# Minibinder design against the sensor histidine kinase YpdA

The target was the sensor histidine kinase YpdA from Kordia, possibly a single domain of it.

Target sequence: MSLNELSLRYDLLNSQMNPHFINNAIQSICNAMTKGNVNQSINWLNRLSHLYRLVQKSTKSKLIDLQDEIKISTLYIELQRDLFEKGFVYTIVIDEALKADLEFTKVPPLILQPLIENAIVHGLKGMKRTGKGELKISIKLEEEQLYVCITDNGDGITKTAEELNEGSGISLENINERLKIINGSESKKKLLDVRTLRNTTGTVAGTQSCLRIPLIQI

Starting binder sequence: NKAEELREFFEELKEKYGDNDDYQKLLILFFQHLVEKLDEVGDDEDEYKKILEDAAIILYEFFKR

Modelled complex:
Amino acid sequence: MSLNELSLRYDLLNSQMNPHFINNAIQSICNAMTKGNVNQSINWLNRLSHLYRLVQKSTKSKLIDLQDEIKISTLYIELQRDLFEKGFVYTIVIDEALKADLEFTKVPPLILQPLIENAIVHGLKGMKRTGKGELKISIKLEEEQLYVCITDNGDGITKTAEELNEGSGISLENINERLKIINGSESKKKLLDVRTLRNTTGTVAGTQSCLRIPLIQI
Amino acid sequence: NKAEELREFFEELKEKYGDNDDYQKLLILFFQHLVEKLDEVGDDEDEYKKILEDAAIILYEFFKR
């Protein structure tokens, strides 16, 4: 493949993944090599390669298995967690009614990715050195829809649509429009809801982003 | 030899992008090429691991002091 062909693929890839994430991941691989952790570098490079292959394959289809979207999310979260000095904890909770059908439940590709990125890169930003960051993804079946919530325990400040676009090729505004198309333009329910969480004393306790996706099973 | 192809491609990238602040593009293009080589290997686990090791060494040599 020529350098010109690869340059075009670089532009396509940047539209799908945050280039700052890619650069940070490659720097982490190189830092591990500098410290003599060759096996860690190889494992990192393999996981990053797997993520990219899944992302590239998923964008060739209008819909992908929920199982694959979860795999993409998990790989992304784990790679991001390693960029945190003391890591963070994450949990993915799936309704029992959905677990047997993950391969047959269809979602738009990369529909969760921008929300997960927002939670980690912006929500947990102040916790990179503390080890106290937490991320929870909840996938429920509600009124014949997938109801997905992504919750962090970070600073709780929701950034503007412009600020969120700095790190990815997909804005929250674009997700909201895509959700409207998929659910029908006449939906009365809020399809993407982003809110600041507060504890019992009124102090900011994180951000929660929830979205509704029609249940499509094939 | 896939390891030689990978290194030759990296040298091409260094020629085009290595002299400026655009090394991020070099790294991403190299990584895309690596993914393609891994796809070409299929189920050969030994060759798969060798390609990953060669890629890690190439990147380390580029970033070492």

All structures and outcomes described here were predicted by computation, and none was measured in a laboratory.

## Helix 3 and the surface around target M33

The first design replaced binder A56, in helix 3, with isoleucine (A56I), and predicted affinity increased. Alanine had reached only target M33, whereas isoleucine also touched S41, I42 and L45. The branched side chain probably filled hydrophobic space that a methyl group left empty. In helix 1, binder L13 also gained contact with target L6, and binder K16 formed a hydrogen bond to the backbone of target M1. This design became the parent sequence.

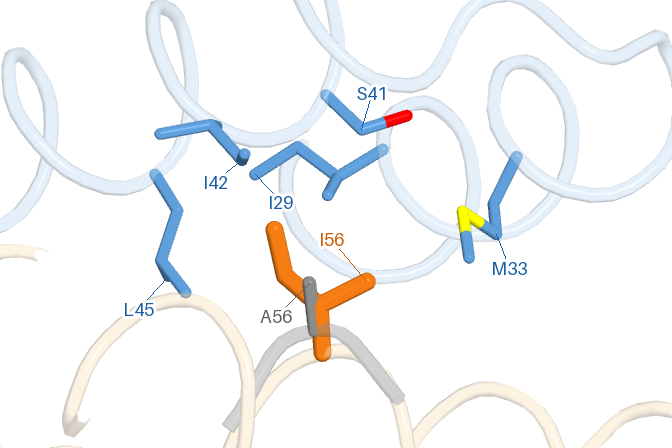
A56I beside target M33, S41, I42 and L45, with the old side chain in gray, the new one in orange and target residues in blue. Only one of the repeated predictions is pictured each time, with dashes for its possible hydrogen bonds; the discussion ignores those that don't recur across predictions.

Y60I, one turn along the same helix, was predicted to impair binding. The tyrosine had rested against target M33 and T34, and a shorter, branched side chain may have been unable to cover that surface. The variant could not be placed reliably on the target, however, so its contacts were unknown. Y60 stayed.

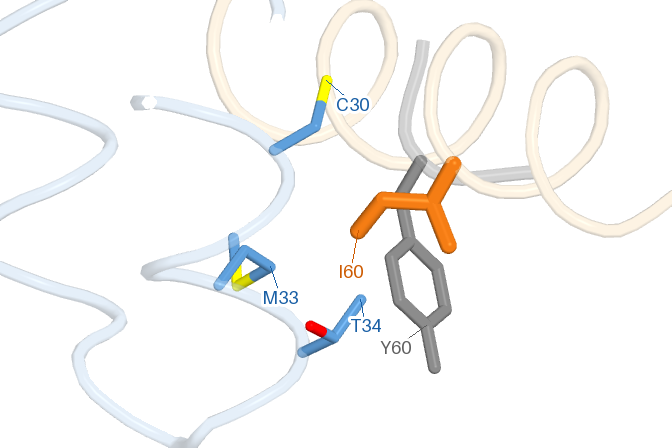
Y60I shown with target C30, M33 and T34.

## The polar edge from target H20 to N31

With Q24E, in binder helix 2, the design was expected to be a stronger binder. Glutamine had lain against target P19 and N23. Glutamate kept the N23 contact and gave up P19, but formed a hydrogen bond to H20. The two side chains are nearly the same size, so the gain plausibly came from the carboxylate being a better partner for the histidine. E24 was carried forward alongside I56.

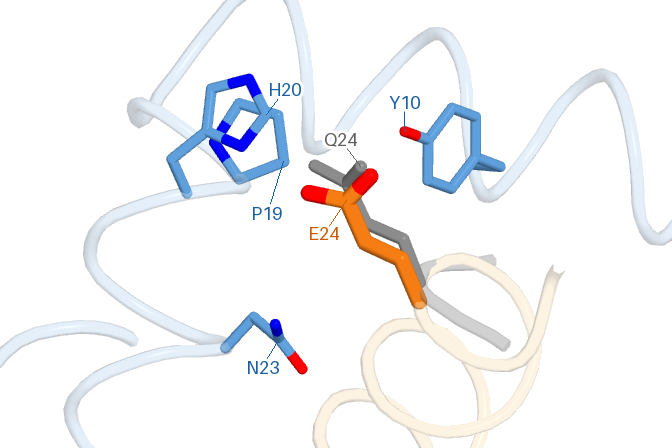
Q24E among target Y10, P19, H20 and N23.

Predicted affinity rose with F63K, near the end of helix 3. Phenylalanine had leaned on target Q27 and C30. Lysine still touched C30 and made hydrogen bonds to target Q27 and N31, which suggested that this amide-rich edge suited a long chain with a donor at its tip. Elsewhere, binder E24 gained a hydrogen bond to target Y10, while binder F31 lost contact with target I26. The parent sequence now carried A56I, Q24E and F63K.

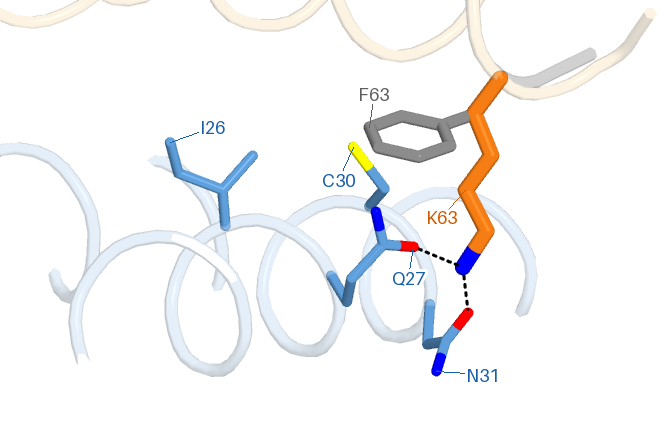
F63K with target I26, Q27, C30 and N31.

## Helix 3 beside target I42

The replacement E53M gave a design expected to bind more weakly than the parent sequence. Binder E53 had touched target I42, and methionine did the same without finding another partner. A more hydrophobic side chain might have seemed a natural match for isoleucine, but the contacts did not explain the decline. Glutamate was retained.

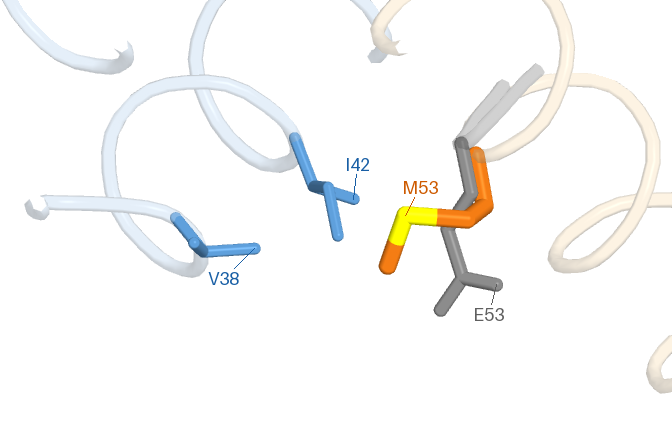
E53M near target V38 and I42.

## Helix 2 along target H20, Y52 and their neighbors

E24G sharply decreased predicted affinity. Binder E24 had made hydrogen bonds to target Y10 and H20 and lain against N23, whereas glycine only grazed N23. Other interactions went too: binder K16 left target L3, binder Q32 lost its hydrogen bond to the backbone of target R9, and binder K63 lost its bond to target N31. Removing the carboxylate, perhaps compounded by glycine's poor helix propensity, seemed to loosen the wider interface. The replacement was dropped.

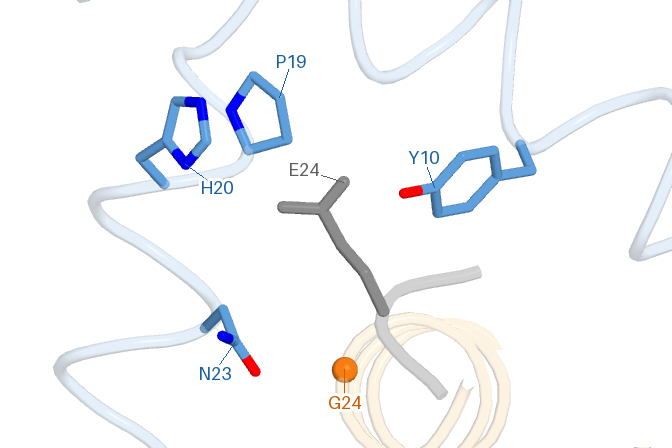
E24G with target Y10, P19, H20 and N23.

V35A, farther along helix 2, was predicted to impair binding severely. Valine had fitted against target S49, Y52 and R53, while alanine reached only S49. Contacts near the target's N-terminus also shifted. Binder E12 traded its hydrogen bond to the backbone of target M1 for contact with L3, and binder K25 bonded to target S7, but binder L13 and Y17 lost contact with target L6 and L3, respectively. Valine's branches probably supplied close packing that alanine could not, and V35 was kept.

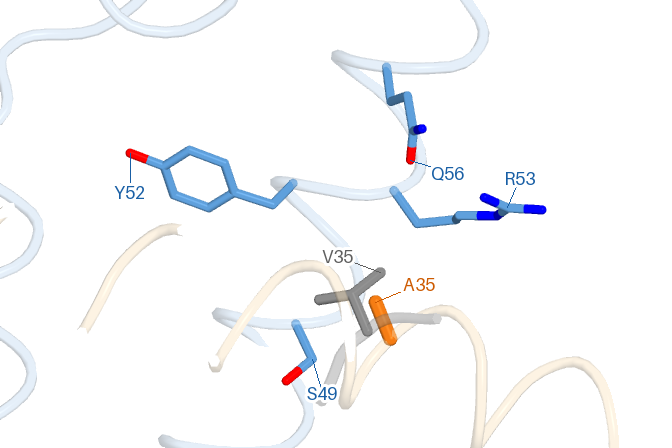
V35A facing target S49, Y52, R53 and Q56.

## The hydrophobic center around target I22

Predicted affinity was essentially unchanged by F31M. Binder F31, in helix 2, had nestled among target I22, L45, L48, S49 and Y52, and methionine reached all of these except Y52. Around it, binder F9 and E12 gained contact with target L3, and binder Y23 with target N23, while E12, L13 and K16 of the binder lost contacts near the target's N-terminus. A large, flexible nonpolar chain could apparently stand in for the ring. With no predicted gain, the parent sequence kept F31.

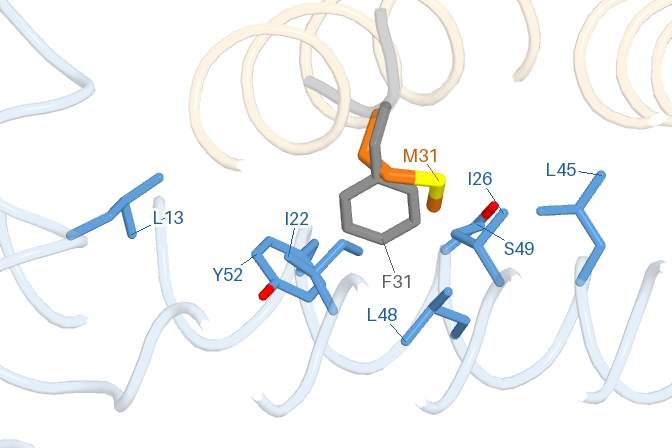
F31M surrounded by target I22, L45, L48, S49 and Y52.

The I28S design was expected to bind about as well as the parent sequence. Binder I28, a turn earlier in helix 2, had touched target Y10, L13, P19 and I22. Serine retained Y10 and L13 and made a hydrogen bond to target N23, while binder Y48 lost its bond to target R53. The new polar interaction may have offset the lost packing, an option that depended on having an amide beside the hydrophobic patch. Isoleucine remained in place.

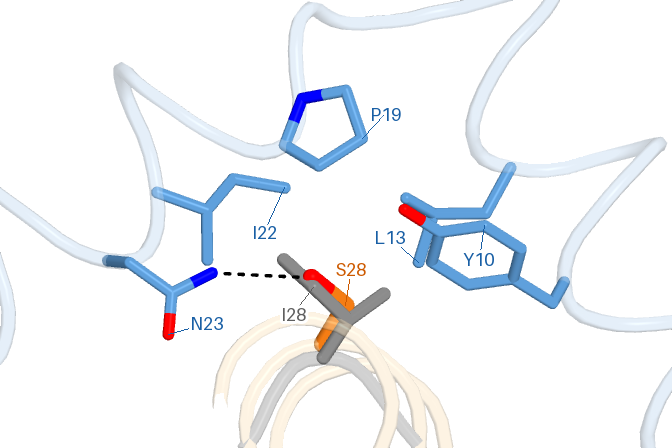
I28S with target Y10, L13, P19, I22 and N23.

## The flanks of helix 3

E53Q made no appreciable difference to predicted binding and was not adopted. Glutamine only brushed target I42, which binder E53 had contacted more fully, so neither that contact nor the negative charge appeared essential. Taken with the methionine result, this hinted that position 53 preferred a polar side chain, although the contacts did not show why.

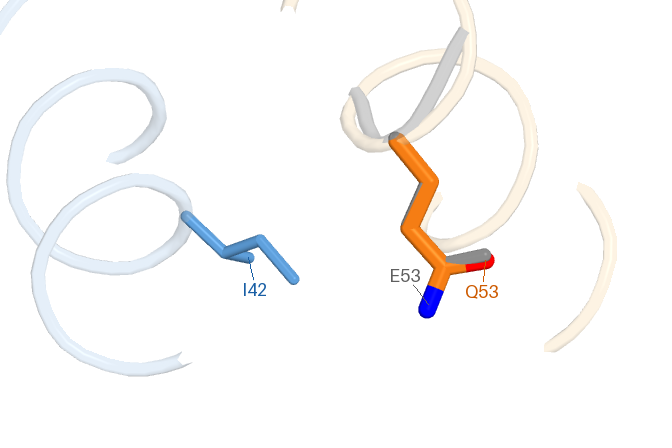
E53Q next to target I42.

Predicted affinity decreased with K63P. Binder K63 had touched target C30 and made hydrogen bonds to Q27 and N31, but proline held no stable contact with the target. Binder E24 also lost its bond to target Y10, and binder F31 regained target I26, reversing the side effects of F63K. Proline lacks both the reach and the donor group of lysine, and it may also have distorted the end of the helix. K63 stayed.

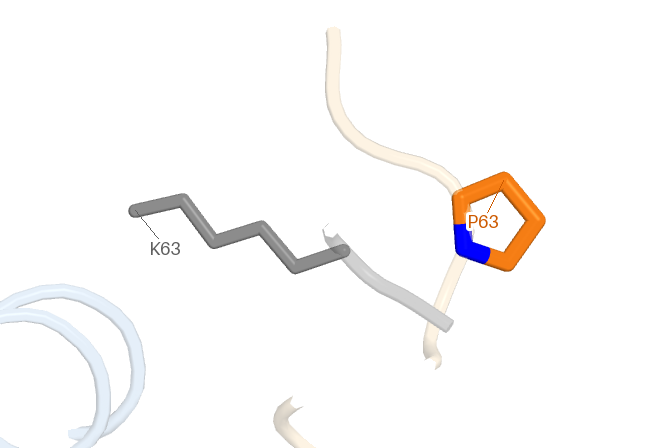
K63P with the old binder laid onto the new pose, where no target residue is close enough to be drawn.

## Helix 2 opposite target I22, N23 and I26

L27Q left predicted affinity about where it had been. Binder L27 had sat against target N23 and I26. Glutamine preserved the I26 contact and formed a hydrogen bond to N23, while binder E24 lost its bond to target Y10. With one polar and one nonpolar neighbor, this position seemed able to use either chemistry. The parent sequence retained leucine.

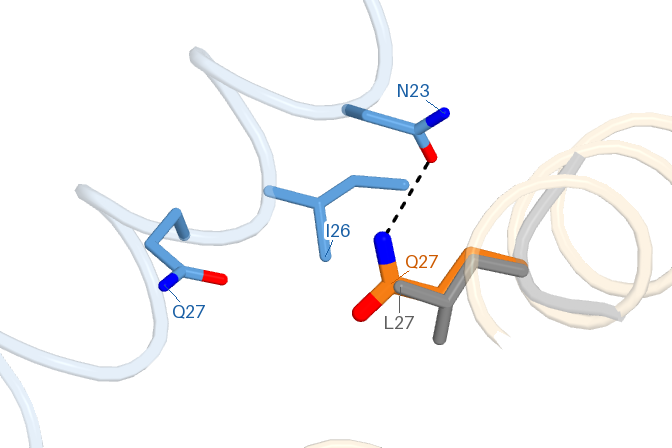
L27Q beside target N23, I26 and Q27.

The F31N design was expected to be a much weaker binder. Its position on the target was too uncertain for any contacts to be assigned. Binder F31 had occupied the largely nonpolar site formed by target I22, L45, L48, S49 and Y52, where a short amide would probably leave a cavity and be costly to bury. Since methionine had been tolerated, the need appeared to be for hydrophobic bulk, aromatic or otherwise. Phenylalanine was kept.

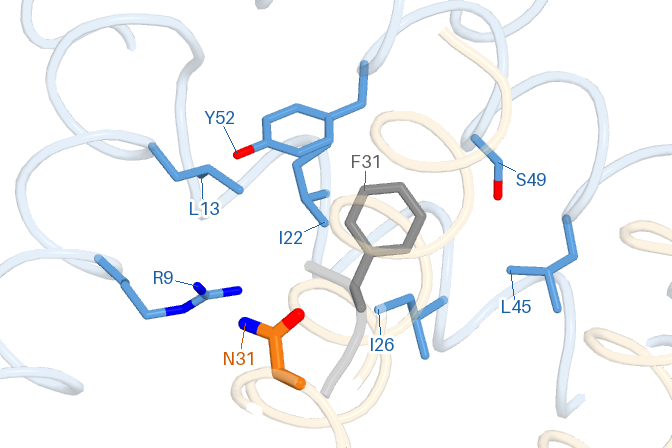
F31N laid onto the parent sequence's pose, with target I22, I26, L45, S49 and Y52.

For E24R, a large drop in affinity was predicted. Arginine still touched target N23 but made neither of the hydrogen bonds that binder E24 had formed with target Y10 and H20. Binder Q32 lost its bond to the backbone of target R9, although binder F31 picked up target I26. Read together with glutamine and glycine, the result suggested that this site favored a compact, negatively charged acceptor, for which a long cationic donor was no substitute. E24 remained.

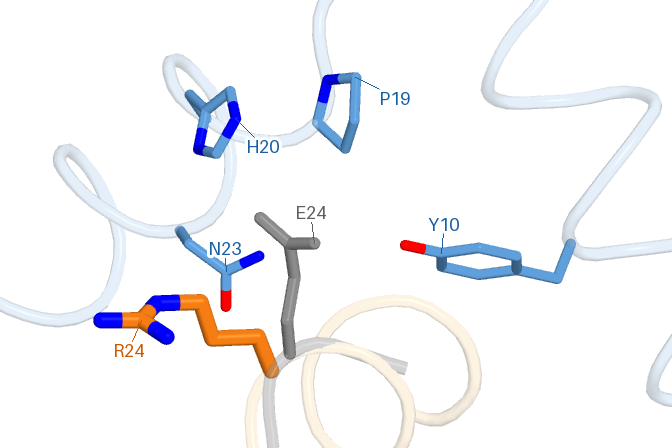
E24R among target Y10, P19, H20 and N23.

## Tyrosines at the rim of the interface

Y17F, in binder helix 1, was predicted to be neutral for binding. Tyrosine and phenylalanine both lay against target L3 and L6. The ring presumably provided the contact, with little contribution from the hydroxyl. The replacement was not carried forward.

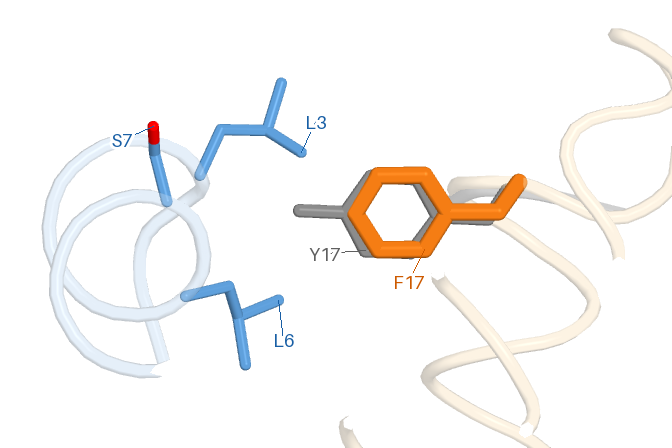
Y17F with target L3, L6 and S7.

With Y48H, in helix 3, expected binding strength was comparable to that of the parent sequence. Binder Y48 had rested against target N46 and made hydrogen bonds to N46 and R53. Histidine kept only the hydrogen bond to N46. The bond to R53 therefore seemed dispensable, consistent with its loss in the I28S design. Y48 was left in place.

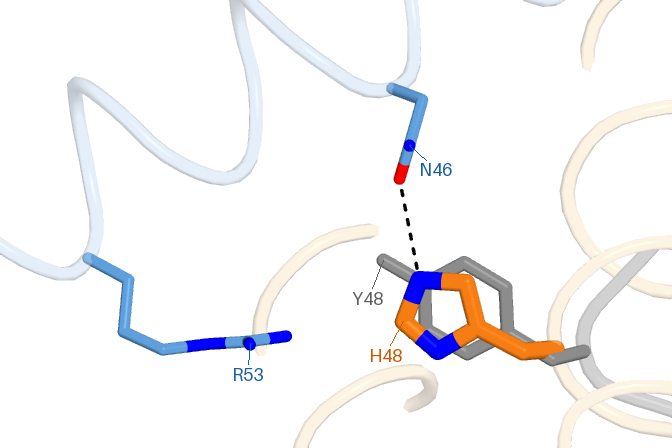
Y48H near target N46 and R53.

## What the target favors

The best design combined A56I, Q24E and F63K. It was expected to be a much stronger binder than the starting design, and its interface was predicted with confidence.

Final binder sequence: NKAEELREFFEELKEKYGDNDDYEKLLILFFQHLVEKLDEVGDDEDEYKKILEDAIIILYEFKKR

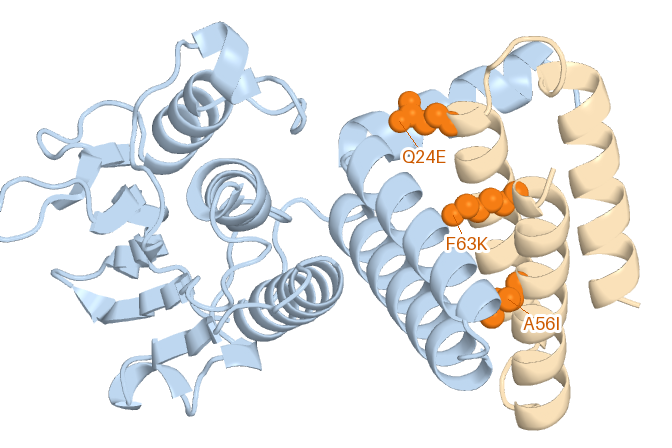
The whole final complex, with the target in pale blue, the binder in pale orange and the side chains that differ from the start as orange spheres.

The predictions favored a well-filled hydrophobic center. Binder position 31 needed a large nonpolar residue, phenylalanine or methionine, against target I22, L45 and L48. Valine was preferred to alanine at 35, against target S49, Y52 and R53, and isoleucine to alanine at 56, against target M33, I42 and L45. Tyrosine at 60, over target M33 and T34, fared better than isoleucine.

At the polar edge, the predictions favored glutamate at binder position 24, facing target H20 and Y10, and lysine at 63, facing target Q27 and N31. The final model also had salt bridges from binder E36 to target R9 and from binder D39 to target R53, though neither was tested by replacement. Binder positions 17, 27, 28, 48 and 53 were more forgiving, each accepting an alternative without predicted gain.

The changes to avoid, according to the predictions, were above all a short polar residue at 31, alanine at 35, and glycine or arginine at 24. Isoleucine at 60, proline at 63 and methionine at 53 were also disfavored, though less severely.